Q: The target is a Bacteroidales bifunctional deaminase-reductase C-terminal domain-containing protein.

Target sequence: MSKIKAHVAISLDGYIAHTDGETNWIPGELAKEISEIHQTSEILLAGFNTYEAIFEQCAGSWPYKNTYVISHHDFSALANKNLQFLFCDQFEQISTLKKEAAGDISVIGGGNLITFLLNNGLLDELNLYIVPVLLGDGIRFLGKTYDVNVKSSKTEEYKGTTKICYILN

Starting minibinder: QRFDVSDFSGLPLVARQFVEVLIERYNSASEGDRRRVAREAIEILRAVLEERRLDSASRARIQELIRELR

Co-folded model of the target and the binder:
Amino acid sequence: MSKIKAHVAISLDGYIAHTDGETNWIPGELAKEISEIHQTSEILLAGFNTYEAIFEQCAGSWPYKNTYVISHHDFSALANKNLQFLFCDQFEQISTLKKEAAGDISVIGGGNLITFLLNNGLLDELNLYIVPVLLGDGIRFLGKTYDVNVKSSKTEEYKGTTKICYILN
Amino acid sequence: QRFDVSDFSGLPLVARQFVEVLIERYNSASEGDRRRVAREAIEILRAVLEERRLDSASRARIQELIRELR
């Protein structure tokens, strides 16, 4: 069964973005490394708001492989060879994707999708990159969560950040 | 009726891409398929209005397209 893994840059005070969605506080080398992990992943999961933001950022170009976008509406008519939309029964659809995927699945974001995966026991690995910056306000990493147990963790220093890898399932 | 995709260049990129795909499908539809394709496009355009935060001008442009497809 394939693993679902997230890579998330987070501020010291727990934010993943400014209130307007800007992420310019993330060091460029870290942003490039995370982007490369997503680009080399055979399967990518994204929330719809994250999909929109990246699509705008890339000027209408989509640089990732097989991407599944989680949406509240049936946009399947707009799918193409590298981009699918998952509409209803999201737990069952993602569970099926884990069973059928040939390789591991990366989650690009956002916080609502990661919260859903955590609360449903679907996220297997969470890589946090703690950036030494205080934002003061912003978009929180997670929404409402229930108690989630971490099986193990490993901490390392990486280019001015603290990386923590949590194994969850 | 045929629609010109250039009339929608002012929309945010995801909305514009969705509209462009829908217009292409509508413009390419046979006479017998035209009504069905229009209904499908309207359903998707309504979903775009619900899934997205659009400025008032963009919302009005999409709502006008829905009306014209009817």

A: All structures and binding effects here are computed, not measured.

Q: Can I order the binder mutation Leu13Arg without worrying about losing binding?

A: Yes, predicted binding holds steady. In the binder's first helix, Leu13 rests against target Phe55, Glu56 and Ala59, with a backbone hydrogen bond to Glu56. Arginine keeps all of this, probably because its long hydrocarbon stem can substitute for leucine. The starting design remains the current lead.

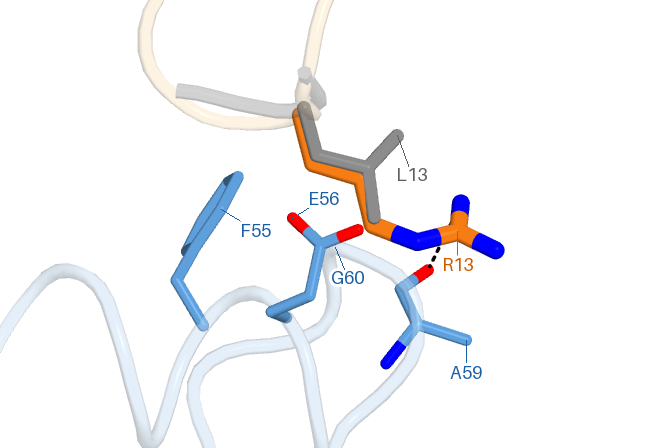
Leu13Arg beside target Phe55, Glu56 and Ala59, with the old side chain gray, the new one orange and target residues blue. Here and below, any dashes link polar atoms that lie close in one sampled model; the text goes by what most predictions agree on, which may be fewer bonds.

Q: True or false: Arg25Val weakens binding.

A: True, it is predicted to be much weaker, so the mutation is dropped. Arg25, in the first helix, only grazes target Ala77, and the mutant has no reliable docked position. So slight a contact doesn't explain the loss, though valine's low helix propensity may contribute.

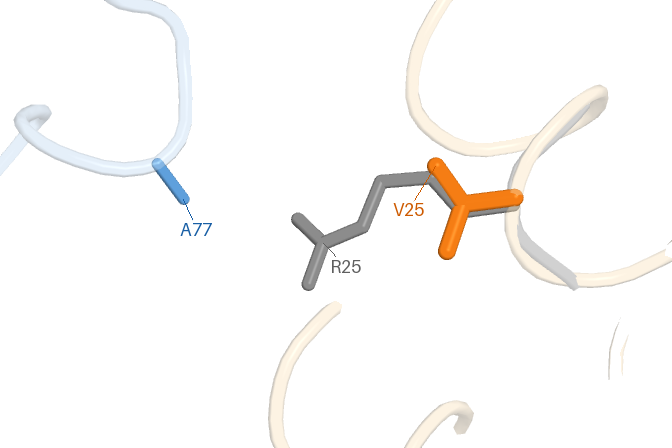
Arg25Val near target Ala77, with the mutant overlaid on the earlier design's pose.

Q: Is the Phe18Ile and Leu22Met mutant a poorer binder than the current lead?

A: Yes, it is predicted to be poorer, and is set aside. From the first helix, Phe18 nestles among target Phe48, Phe75, Leu78 and Phe85, while Leu22 touches Leu78. The mutant's placement is uncertain, so its contacts can't be read, and neither mutation can be blamed individually.

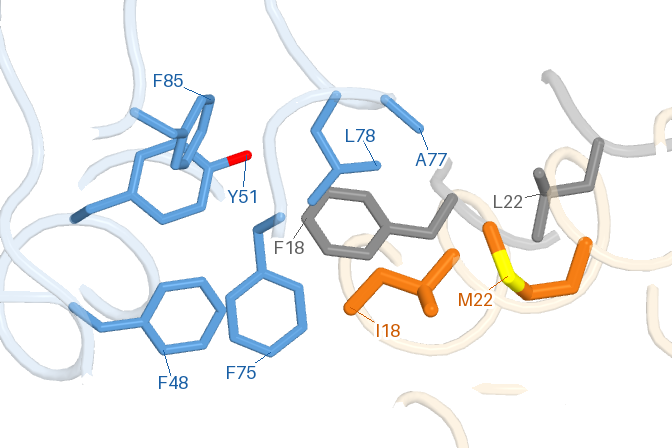
Phe18Ile and Leu22Met near target Phe48, Phe75, Leu78 and Phe85.

Q: Where does Arg52Ser stand against the current lead?

A: Far above it in predicted binding. In the loop after the binder's second helix, Arg52 lies against target Glu52 and forms a salt bridge with it. Serine makes a hydrogen bond instead. Binder Arg53 gains contact with target Asn49 and a backbone hydrogen bond to Glu52, while binder Glu51 trades packing on target His73 for Ser71. The smaller residue may let the loop settle more snugly. This mutant becomes the current lead.

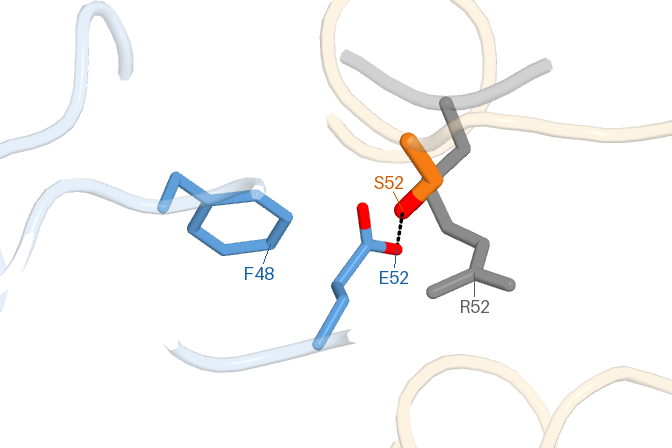
Arg52Ser with target Phe48 and Glu52.

Q: How does Leu13Thr affect recognition of the target?

A: Recognition is predicted to suffer, so Leu13 stays. Threonine keeps the contacts with target Phe55 and Glu56 and adds a hydrogen bond to Glu56, but no longer reaches Ala59. Leucine and arginine both do, suggesting that reach matters more than the extra bond.

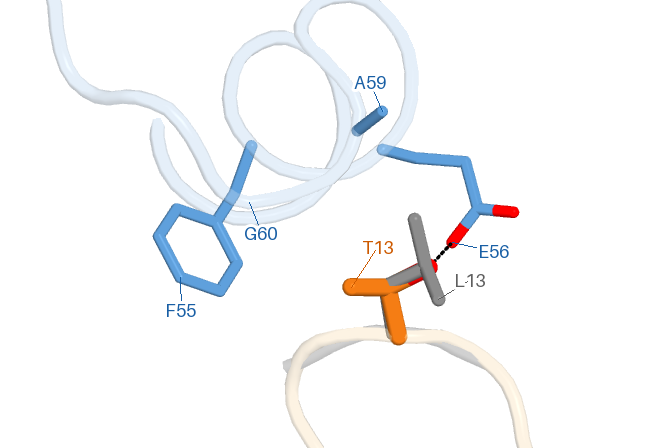
Leu13Thr beside target Phe55, Glu56 and Ala59.

Q: Can I order Val14Ser with Ile44Thr without losing binding?

A: No, predicted binding drops sharply, and the pair is discarded. Val14, in the first helix, sits against target Tyr51, Glu52 and Phe55. Serine hydrogen-bonds to Glu52 but loses Tyr51. In the second helix, Thr44 touches target Phe75 as isoleucine does. Both mutations put hydroxyls beside aromatic rings, where shedding water can be costly, but this mutant can't separate their effects.

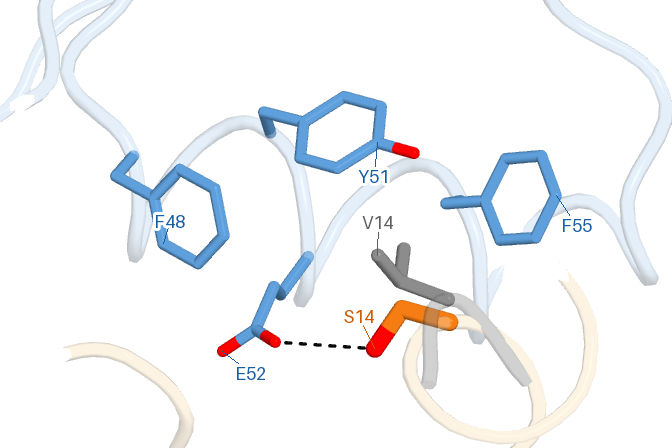
Val14Ser among target Phe48, Tyr51, Glu52 and Phe55.

Q: True or false: Glu50Asp makes a weaker binder.

A: False, predicted binding barely shifts. Near the end of the second helix, the shorter aspartate touches and hydrogen-bonds to target His73 just as glutamate does. Binder Glu51 exchanges a hydrogen bond to His73 for packing against it. The current lead keeps Glu50.

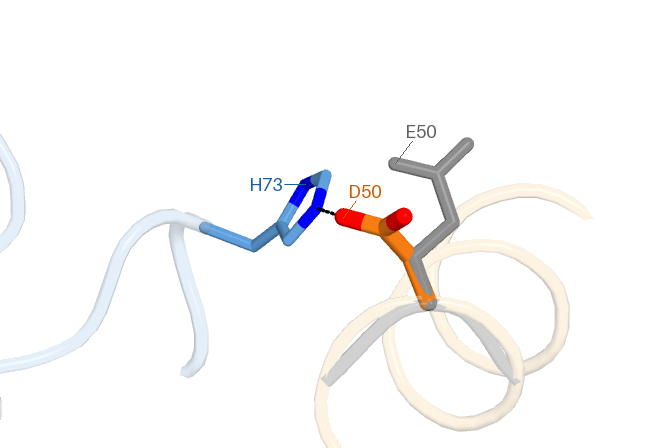
Glu50Asp beside target His73.

Q: Is the Phe18Leu and Ala47Gly mutant a poorer binder?

A: No, it is predicted to be better. Leu18 keeps target Phe75 and Leu78 but gives up Phe48 and Phe85. In the second helix, Ala47 rests on target His73 and Phe75, which glycine only brushes. Meanwhile, binder Val14 gains target Phe48, and binder Val48 gains Phe75. Trimming bulk may let these neighbors fit closer, though neither mutation earns the credit alone. Both enter the current lead.

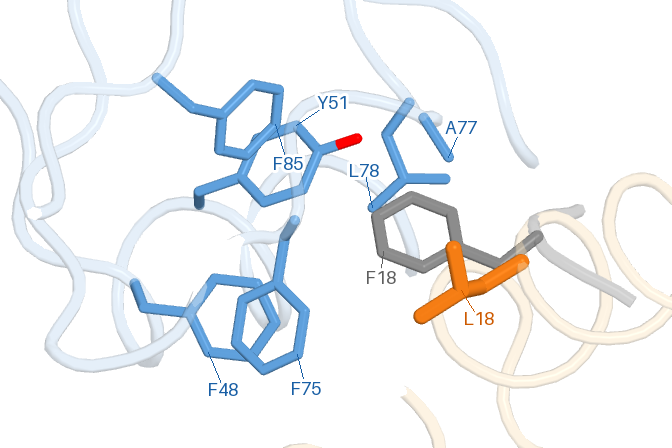
Phe18Leu near target Phe48, Phe75, Leu78 and Phe85.

Q: How does Leu13Arg compare on this background?

A: It is level with the current lead in predicted binding, and isn't adopted. Arginine preserves leucine's contacts and now adds a salt bridge to target Glu56. Competition from water may explain why the charge pair brings no clear benefit.

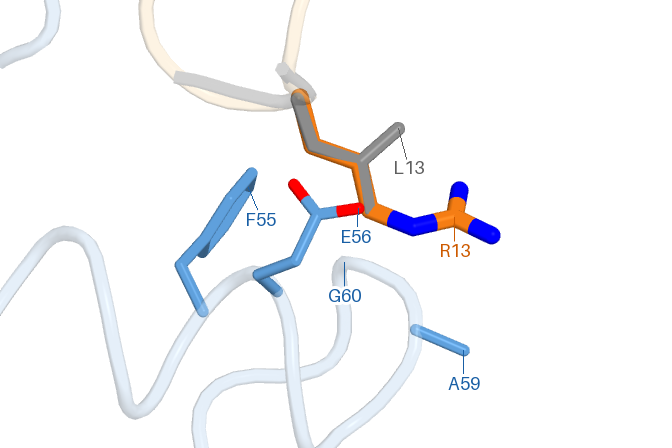
Leu13Arg with target Phe55, Glu56 and Ala59.

Q: What does Glu50Leu do to recognition?

A: Predicted recognition looks essentially the same, and Glu50 stays. Leucine still leans on target His73 but cannot hydrogen-bond to it, so that bond seems dispensable.

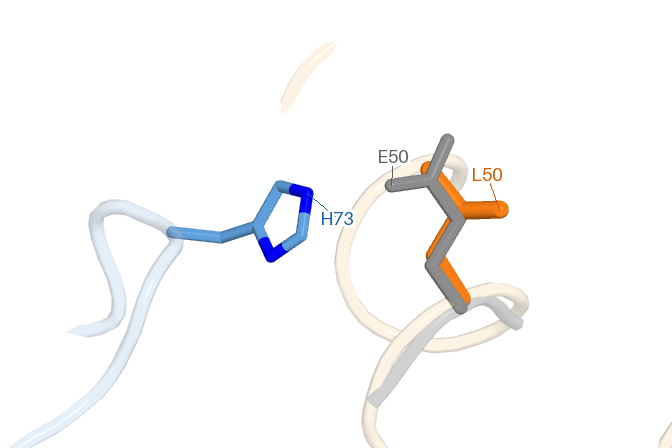
Glu50Leu beside target His73.

Q: Can I order Glu50Asp on the current lead without losing binding?

A: Yes, binding is expected to hold steady. Aspartate again preserves the contact and hydrogen bond with target His73, while binder Glu51 again swaps a His73 hydrogen bond for packing. The current lead is unchanged.

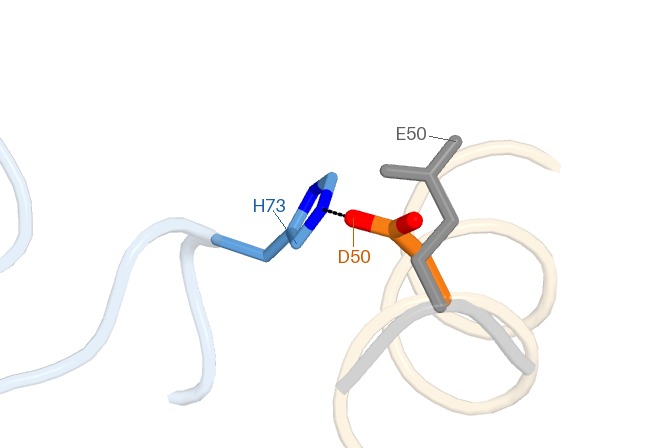
Glu50Asp next to target His73.

Q: True or false: Leu13Arg with Ile44Thr weakens binding.

A: False, predicted binding hardly moves, and neither is kept. Arg13 retains leucine's contacts and adds the salt bridge to target Glu56, while Thr44 still touches target Phe75. Tolerance of threonine here points to Val14Ser as the likelier cause of the earlier loss, although the background differs.

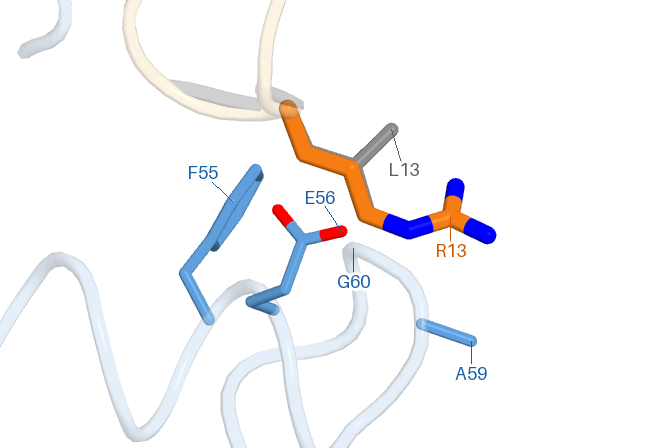
Leu13Arg near target Phe55, Glu56 and Ala59.

Q: Is the Arg25Val and Glu51Gln mutant poorer than the current lead?

A: Yes, far poorer by prediction, so it is dropped. Val25 loses arginine's faint contact with target Ala77. Binder Glu51 lies against target Phe48, Ser71, His72 and Phe75, and hydrogen-bonds to Asn49, His72 and His73. Neutral glutamine keeps that packing and the bond to the His72 backbone, but loses the bonds to Asn49 and His73. That may hurt, but Arg25Val alone already gives a large predicted loss, so glutamine's share is unclear.

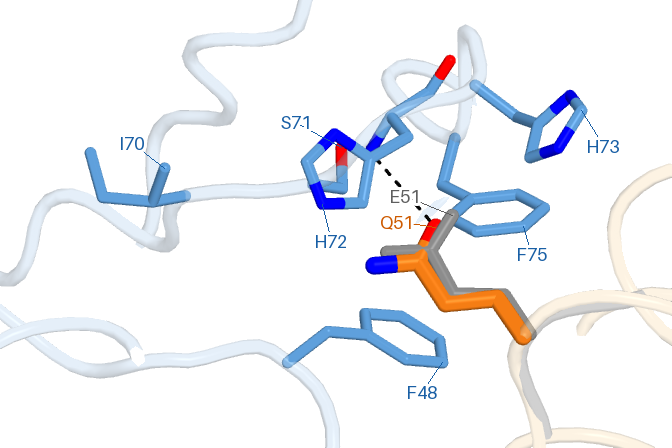
Glu51Gln among target Phe48, Ser71, His72, His73 and Phe75.

Q: Where does Gln1Arg with Leu13Arg stand?

A: Level with the current lead in predicted binding, so neither carries forward. At the binder's N-terminus, neither glutamine nor arginine makes lasting contact with the target. Arg13 again keeps leucine's contacts and pairs with target Glu56.

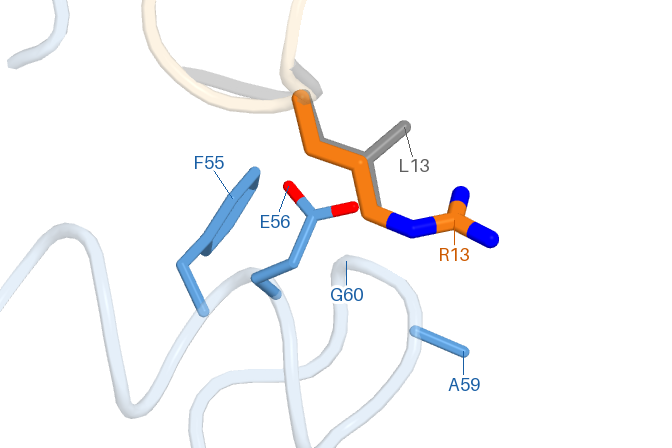
Leu13Arg alongside target Phe55, Glu56 and Ala59.

Q: How does Glu50Ser affect recognition?

A: Predicted recognition is about the same, and Glu50 remains. Serine loses the hydrogen bond to target His73 and scarcely reaches it, while binder Gln17 picks up contact with target Phe55. Position 50 apparently contributes little.

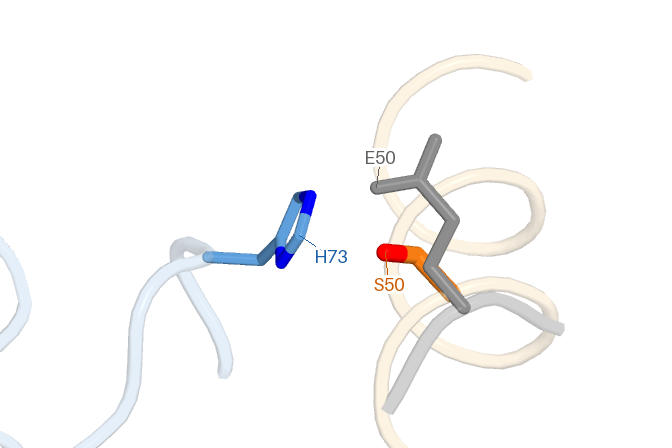
Glu50Ser near target His73.

Q: Can I order Val48Ile with Arg53Pro without losing binding?

A: Yes, predicted binding holds, though neither is adopted. In the second helix, isoleucine keeps valine's contact with target Phe75 and also reaches target Phe48. In the loop, proline loses Arg53's backbone hydrogen bond to target Glu52 and only skims Asn49. A gain may offset a loss, or both may be minor.

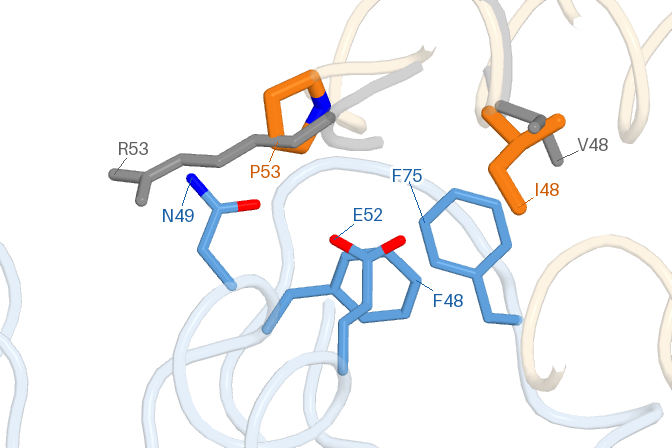
Val48Ile and Arg53Pro with target Phe48, Asn49, Glu52 and Phe75.

Q: Which design is best overall?

A: The one carrying Phe18Leu, Ala47Gly and Arg52Ser. It is predicted to bind far better than the start, with a confidently modelled interface.

Final sequence: QRFDVSDFSGLPLVARQLVEVLIERYNSASEGDRRRVAREAIEILRGVLEESRLDSASRARIQELIRELR

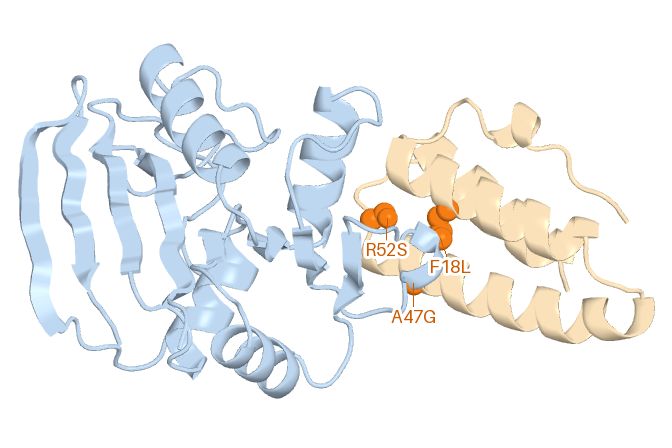
The final complex, with the target pale blue, the binder pale orange and side chains differing from the start as orange spheres.

Q: What does this target want from a binder?

A: The predictions favor nonpolar side chains over the target's Phe48, Tyr51, Phe55, Phe75 and Leu78, supplied by binder Val14, Leu18 and Val48. Leu18 is favored together with Gly47. Position 13 suits a side chain long enough to reach target Ala59, such as leucine or arginine.

On the polar side, they favor small serine over arginine at binder position 52, facing target Glu52. Binder Glu51 hydrogen-bonds to the target's His72 and His73 loop and seems worth keeping, though it is never changed alone. Position 50 is permissive, and position 44 accepts isoleucine or threonine.

The predictions argue against Arg25Val, Leu13Thr, Phe18Ile paired with Leu22Met, and probably Val14Ser. An added salt bridge or hydrogen bond does not by itself improve predicted binding here, where close fit appears to matter more.